Substitutions in a minibinder against a Bacteroidales DUF416 family protein

The target is a DUF416 family protein from Bacteroidales.

Target sequence: MEKTIEDSILALSPNKQLLFGISCVIRMESFLESYLISLDKRSRFVPISQLTDKVLFNCTLELFNQIETRVSCDDIKLVEQIIPDTDEDGINEAVLAQNAAIALAYCLDFIKENDAKYIGYCAIKLIETADIIALSNKRMSNSDAFISQELAVQKQLLRVIHHMDSGFDLIELNKFKQKIMQLKVEC

Starting minibinder sequence: SLEIDEEVDEIIEQLDQKVSRLKEIYKKDGKLASDEAKELGKEVVELREKVKKLSPDGLFIFNMMLEALATSVGQTFEELMELLESYA

Structure prediction before any mutation:
Amino acid sequence: MEKTIEDSILALSPNKQLLFGISCVIRMESFLESYLISLDKRSRFVPISQLTDKVLFNCTLELFNQIETRVSCDDIKLVEQIIPDTDEDGINEAVLAQNAAIALAYCLDFIKENDAKYIGYCAIKLIETADIIALSNKRMSNSDAFISQELAVQKQLLRVIHHMDSGFDLIELNKFKQKIMQLKVEC
Amino acid sequence: SLEIDEEVDEIIEQLDQKVSRLKEIYKKDGKLASDEAKELGKEVVELREKVKKLSPDGLFIFNMMLEALATSVGQTFEELMELLESYA
């Protein structure tokens, strides 16, 4: 039985859907950090990193029946302000940073609207990131294989998340985050 | 490495099915000690040795799934691996 990425996301509980979405962000987040450092705006990354951890914390909550630690208007404004405008700055680094920021915005949209499509959009942004990396790497002999490996990693992570217990605690999720940071998209 | 990615995916798919069955057995029995659980454990160890030879990324993900299993059966990753290896 073959399942698409979208089908695998839909089969998860909302907490697991969010965990997968934020895993996509974590795997791209260094691109946003690097871009902000290049603009001498390193301090702007700190609140983004804190928001990423806040989203991870939301995976421990009963989503859509809660609660004081959910998304605020300020959280949404923060992400909107940090999204690079690639119409004015179309370099690859800006586009990779944009993909990371937009994926985080999709996680916030998911928390607000309870619609799994937003988690699917996180996955798509990571595929787009893999595509840009593959196209810009002169030494890569097989760009299609690089993109296919990203699809395989996503499928495998969805299987891992499926098997995790639904009652996440923060210690367990921080350990998961550390493992996900080792699965960054790179060649 | 491309052909390895396809083979690794097949190994992880087999692990997925075996982990599902091991969790069912644990839910029913409260432990992983039946003949079926022992055979599945042996198969998991064999699959792990295969993926270890094929791909570090594949092994990393394989182990993440085993960590999820370990949590589900109230064990650390190390305790689970010791148990499963005792069946091989």

All structures here are predicted, and every statement about binding is computed from their interfaces rather than measured.

The first design changes binder valine 19 to tyrosine in helix 1, where the valine rests against target His163. Predicted binding is greatly reduced, and the starting sequence remains the current lead. The variant cannot be placed reliably on the target, possibly because the aromatic ring is too large for the space beside the histidine.

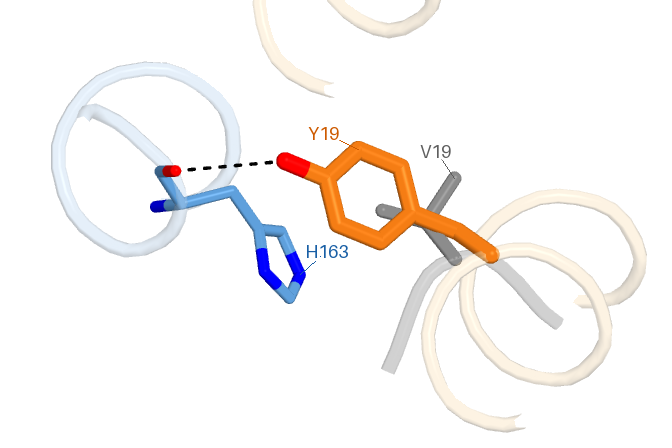
Valine 19 to tyrosine beside target His163, with the old side chain in gray, the new one in orange and the target in blue. Throughout, dashed lines are the polar contacts of just the one model drawn; the text goes by what most predictions agree on, which may be fewer bonds.

Aspartate 16 to threonine, also in helix 1, replaces a residue that lies against target Arg159, forms a salt bridge with it and hydrogen bonds to target His163. This design scores far below the current lead. No dependable binding arrangement emerges, which suggests that a short, neutral side chain cannot stand in for the carboxylate linking these target residues.

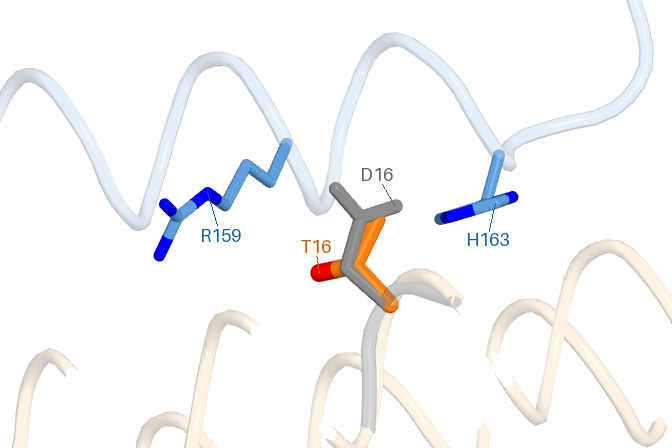
Aspartate 16 to threonine, overlaid on the earlier design's pose, with target Arg159 and His163.

In helix 3, serine 72 to isoleucine removes a residue that hydrogen bonds to target Asp165. The substitution is expected to reduce affinity. Isoleucine still touches Asp165, but it offers hydrocarbon to a charged residue, probably a poor exchange for the hydrogen bond.

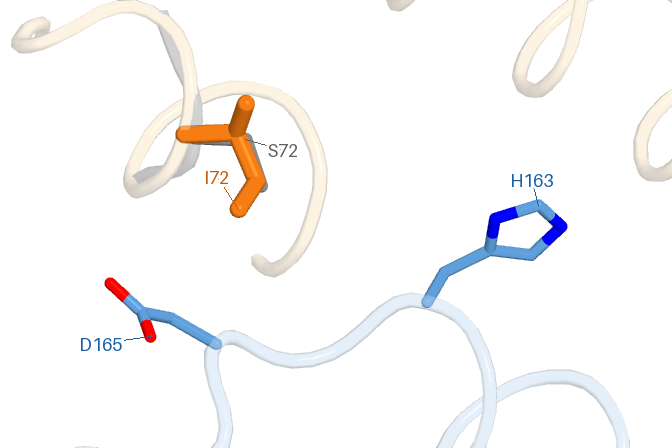
Serine 72 to isoleucine near target His163 and Asp165.

Serine 72 to glutamine replaces the same partner of target Asp165 with a longer polar residue. It comes out behind the current lead in the prediction. The glutamine lies against Asp165 and hydrogen bonds to the backbone of target His163, while binder Leu2 and Ile4 gain contacts elsewhere. Both replacements at position 72 lose the hydrogen bond to Asp165, so serine's advantage may lie in having the right reach to make it.

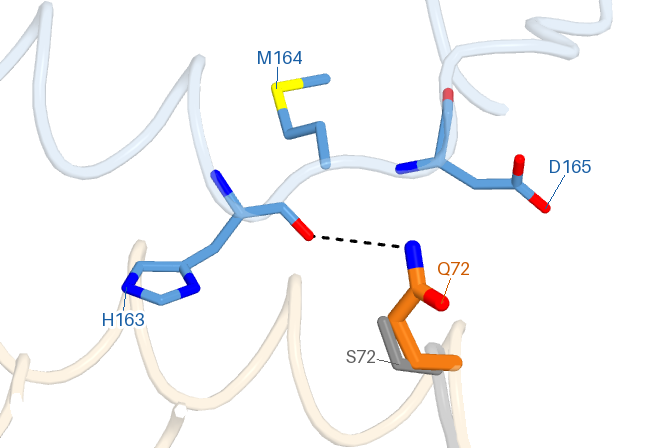
Serine 72 to glutamine with target His163, Met164 and Asp165.

Valine 19 to serine puts a small polar residue at the helix 1 contact with target His163. The design scores far below the current lead, and its position on the target is uncertain. Taken with the tyrosine result, this suggests that the site needs a compact nonpolar side chain, with serine covering too little of the histidine and tyrosine crowding it.

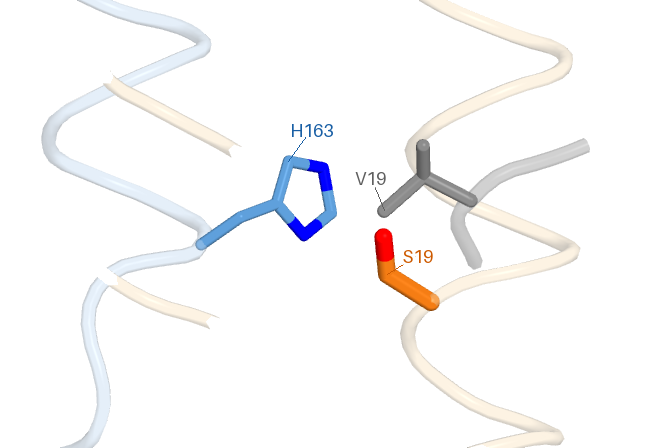
Valine 19 to serine beside target His163.

Aspartate 57 to threonine alters a helix 3 residue that only grazes target Gln149. Predicted binding is improved, and this design becomes the current lead. The threonine makes only marginal contact with target Leu183, but binder Ile4 now meets target Ala152, and binder Asp9 gains a hydrogen bond to target Gln156. The benefit may therefore be indirect, arising from a small adjustment in how the helices sit.

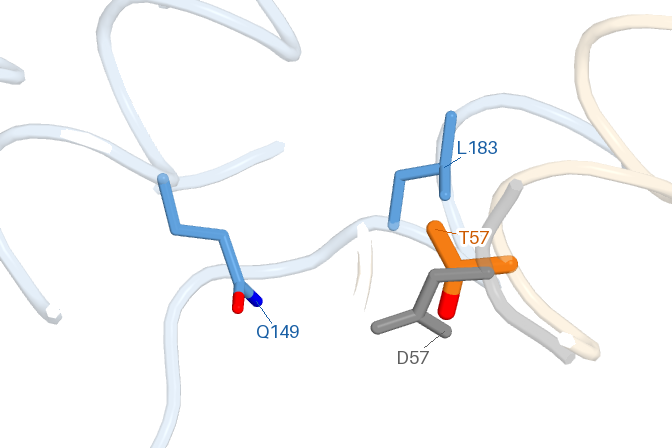
Aspartate 57 to threonine with target Gln149 and Leu183.

Glutamate 67 to aspartate shortens the helix 3 side chain that forms a salt bridge with target Lys179. Predicted binding is essentially unchanged, and the current lead keeps glutamate. Aspartate makes the same salt bridge, presumably because the flexible lysine can reach an acid of either length.

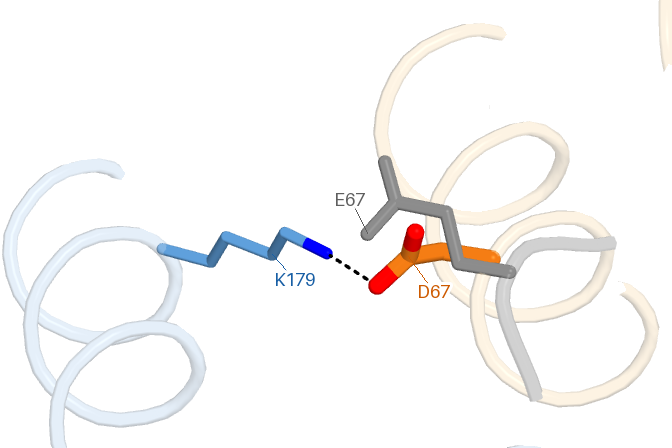
Glutamate 67 to aspartate beside target Lys179.

Alanine 68 to isoleucine enlarges a helix 3 residue that sits against target His163 and Met164. This design comes out ahead in the prediction and becomes the current lead, carrying both Thr57 and Ile68. Isoleucine touches the same target residues, and binder Ile4 gains a backbone hydrogen bond to target Gln149. The larger nonpolar side chain probably fills the space beside the histidine ring and the methionine more completely.

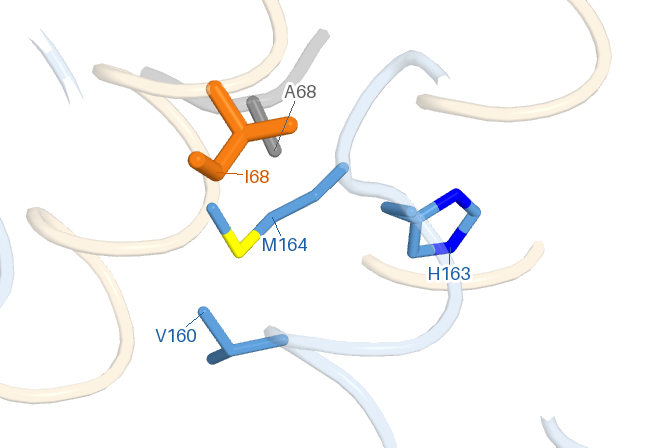
Alanine 68 to isoleucine with target Val160, His163 and Met164.

Isoleucine 4 to phenylalanine changes a helix 1 residue that contacts target Gln149, Ala152, Val153 and Gln156, with a backbone hydrogen bond to Gln149. The variant scores below the current lead. Phenylalanine loses that bond and the Val153 contact, although binder Ile61 now reaches Val153. Binder Leu2 also leaves target Gln149, and binder Asp9 loses its salt bridge to target Arg159, suggesting that the rigid ring nudges helix 1 out of place.

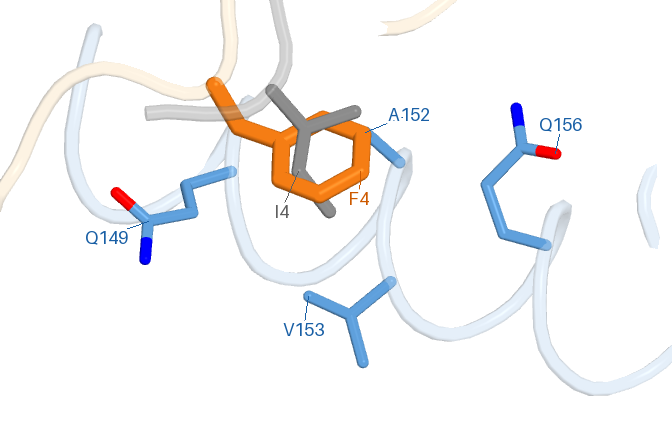
Isoleucine 4 to phenylalanine among target Gln149, Ala152, Val153 and Gln156.

Aspartate 9 to tyrosine replaces a helix 1 acid that forms salt bridges with target Lys155 and Arg159 and a hydrogen bond with target Gln156. The substitution is expected to reduce affinity sharply. Tyrosine lies against target Glu2, Lys155 and Gln156 and hydrogen bonds to Glu2, but the salt bridges are gone, as is the one between binder Glu13 and target Arg159. The new contacts apparently cannot make up for the lost charge pairing.

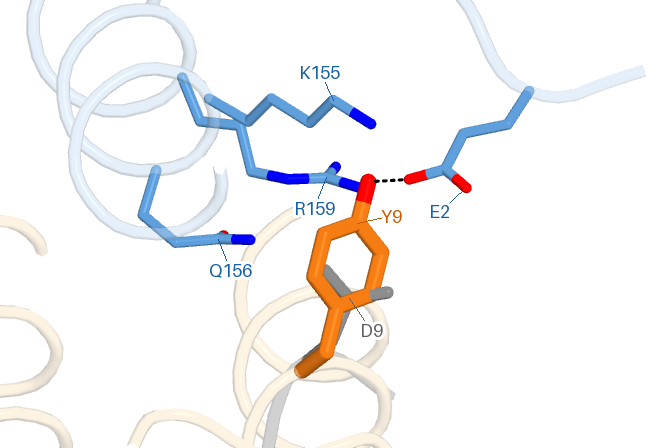
Aspartate 9 to tyrosine with target Glu2, Lys155, Gln156 and Arg159.

Near the start of helix 1, leucine 2 to isoleucine reshapes a side chain touching target Ala145, Ser148 and Gln149. The design scores about level with the current lead, which retains leucine. Isoleucine gives up that packing and makes a backbone hydrogen bond to Gln149, so either the changes offset each other or this end of the helix contributes little.

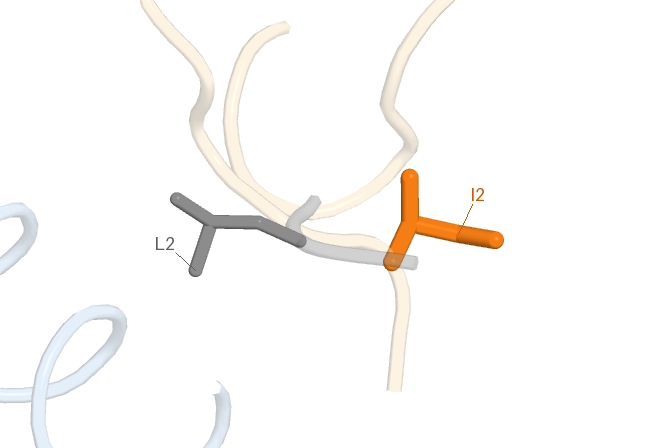
Leucine 2 to isoleucine, with the earlier binder overlaid on the new pose and no target residue near enough to be drawn.

Isoleucine 61 to glutamine introduces an amide where helix 3 presses against target Gln156. The design falls far behind the current lead in the prediction, and no trustworthy model of the complex results. A plausible explanation is that this position is sheltered within the interface, where a polar group would shed water without finding adequate partners.

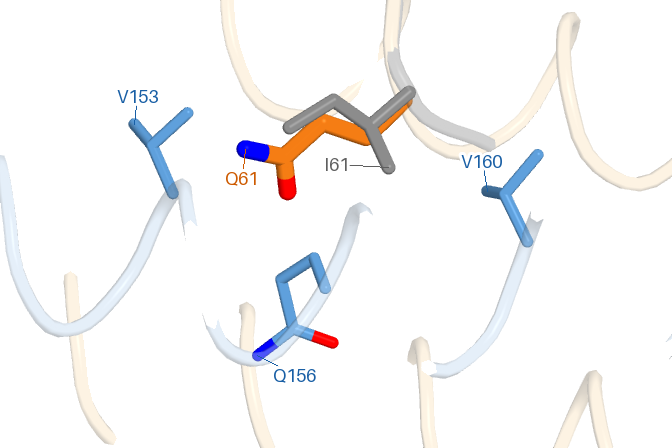
Isoleucine 61 to glutamine, overlaid on the earlier design's pose, with target Val153, Gln156 and Val160.

Glutamate 3 to aspartate shortens a helix 1 residue in slight contact with target Gln149. Predicted binding stays about the same, and the substitution is not carried forward. Aspartate likewise only brushes Gln149, consistent with a peripheral position where the length of the acid matters little.

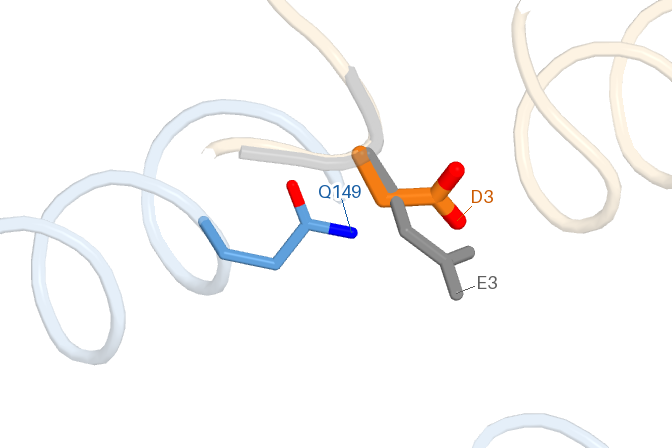
Glutamate 3 to aspartate near target Gln149.

Aspartate 9 to methionine exchanges the acid that engages target Lys155, Gln156 and Arg159 for a flexible nonpolar residue. Relative to the current lead, predicted binding is greatly reduced. Methionine touches target Ala152 instead, and binder Glu13 again loses its salt bridge to Arg159, although binder Asp16 gains packing against that arginine. Since tyrosine and methionine differ in shape yet fare alike, the missing negative charge is the likely common cause.

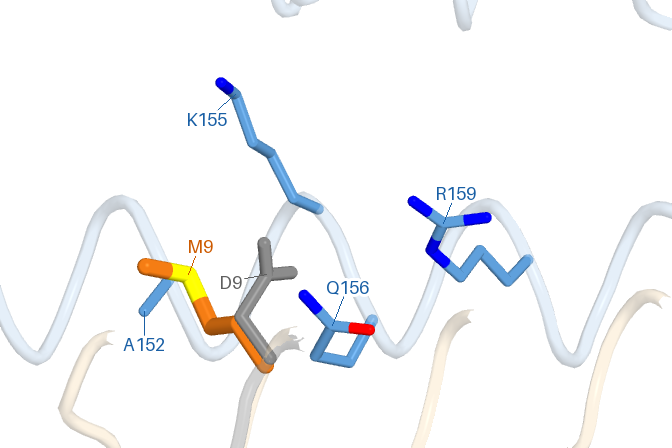
Aspartate 9 to methionine with target Ala152, Lys155, Gln156 and Arg159.

Aspartate 5 to isoleucine changes a helix 1 residue that has no consistent contact with the target. The substitution is expected to enhance affinity and joins Thr57 and Ile68 in the current lead. Isoleucine settles against target Ala145, Ser148 and Gln149. Binder Asp16 gains packing with target Arg159, as does binder Ile61 with target Val153, while binder Leu2 leaves Gln149 and binder Ile4 loses its hydrogen bond to Gln149 and its contact with target Ala152. The gain probably comes from covering a patch of target helix that suits a nonpolar side chain better than an acid.

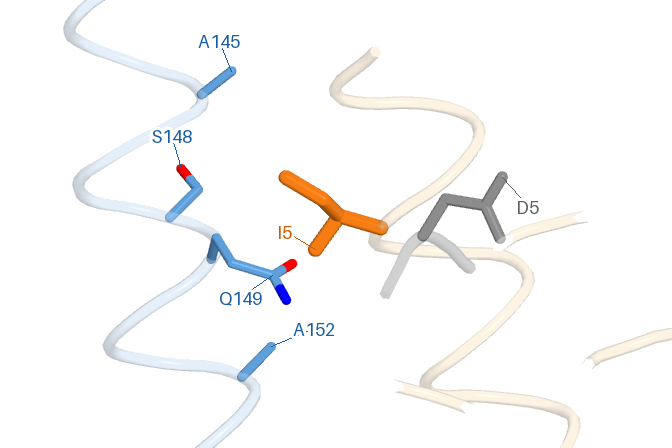
Aspartate 5 to isoleucine with target Ala145, Ser148, Gln149 and Ala152.

The best design overall combines aspartate 5 to isoleucine, aspartate 57 to threonine and alanine 68 to isoleucine. It scores far above the starting sequence, and its interface is predicted with confidence.

Final minibinder sequence: SLEIIEEVDEIIEQLDQKVSRLKEIYKKDGKLASDEAKELGKEVVELREKVKKLSPTGLFIFNMMLEILATSVGQTFEELMELLESYA

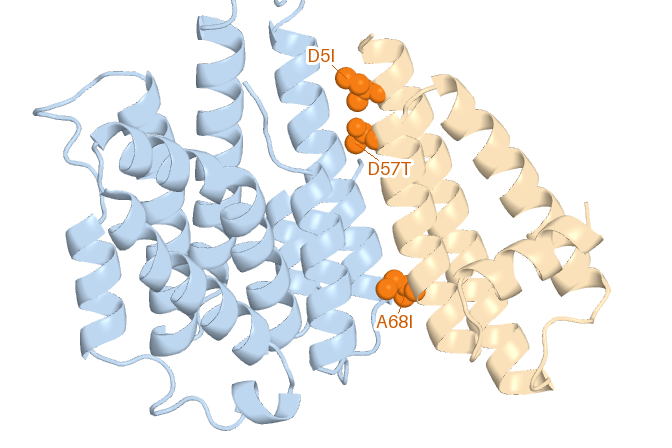
The whole final complex, with the target in pale blue, the binder in pale orange and the side chains that differ from the start as orange spheres.

The predictions favor a binder that meets this largely helical site with helices 1 and 3. On helix 1, they favor aspartate at position 9, facing target Lys155 and Gln156, and at position 16, facing target Arg159 and His163. Branched nonpolar residues flank these acids: isoleucine at positions 4 and 5, and a compact valine at 19. On helix 3, they favor isoleucine at 61 against target Val153 and Gln156, isoleucine at 68 against target His163 and Met164, threonine over aspartate at 57, and serine at 72, although its hydrogen bond to target Asp165 is not seen in the final model. Either acid serves at 67 opposite target Lys179. Binder Phe60, Met64 and Met65 cover a surface including target Leu157, Val160, Phe176 and Leu183, but no substitution tests them. The changes to avoid, on these predictions, are removing the charge at 9 or 16, making 61 polar, placing an aromatic ring at 4 or 19, shrinking 19 to serine and enlarging 72.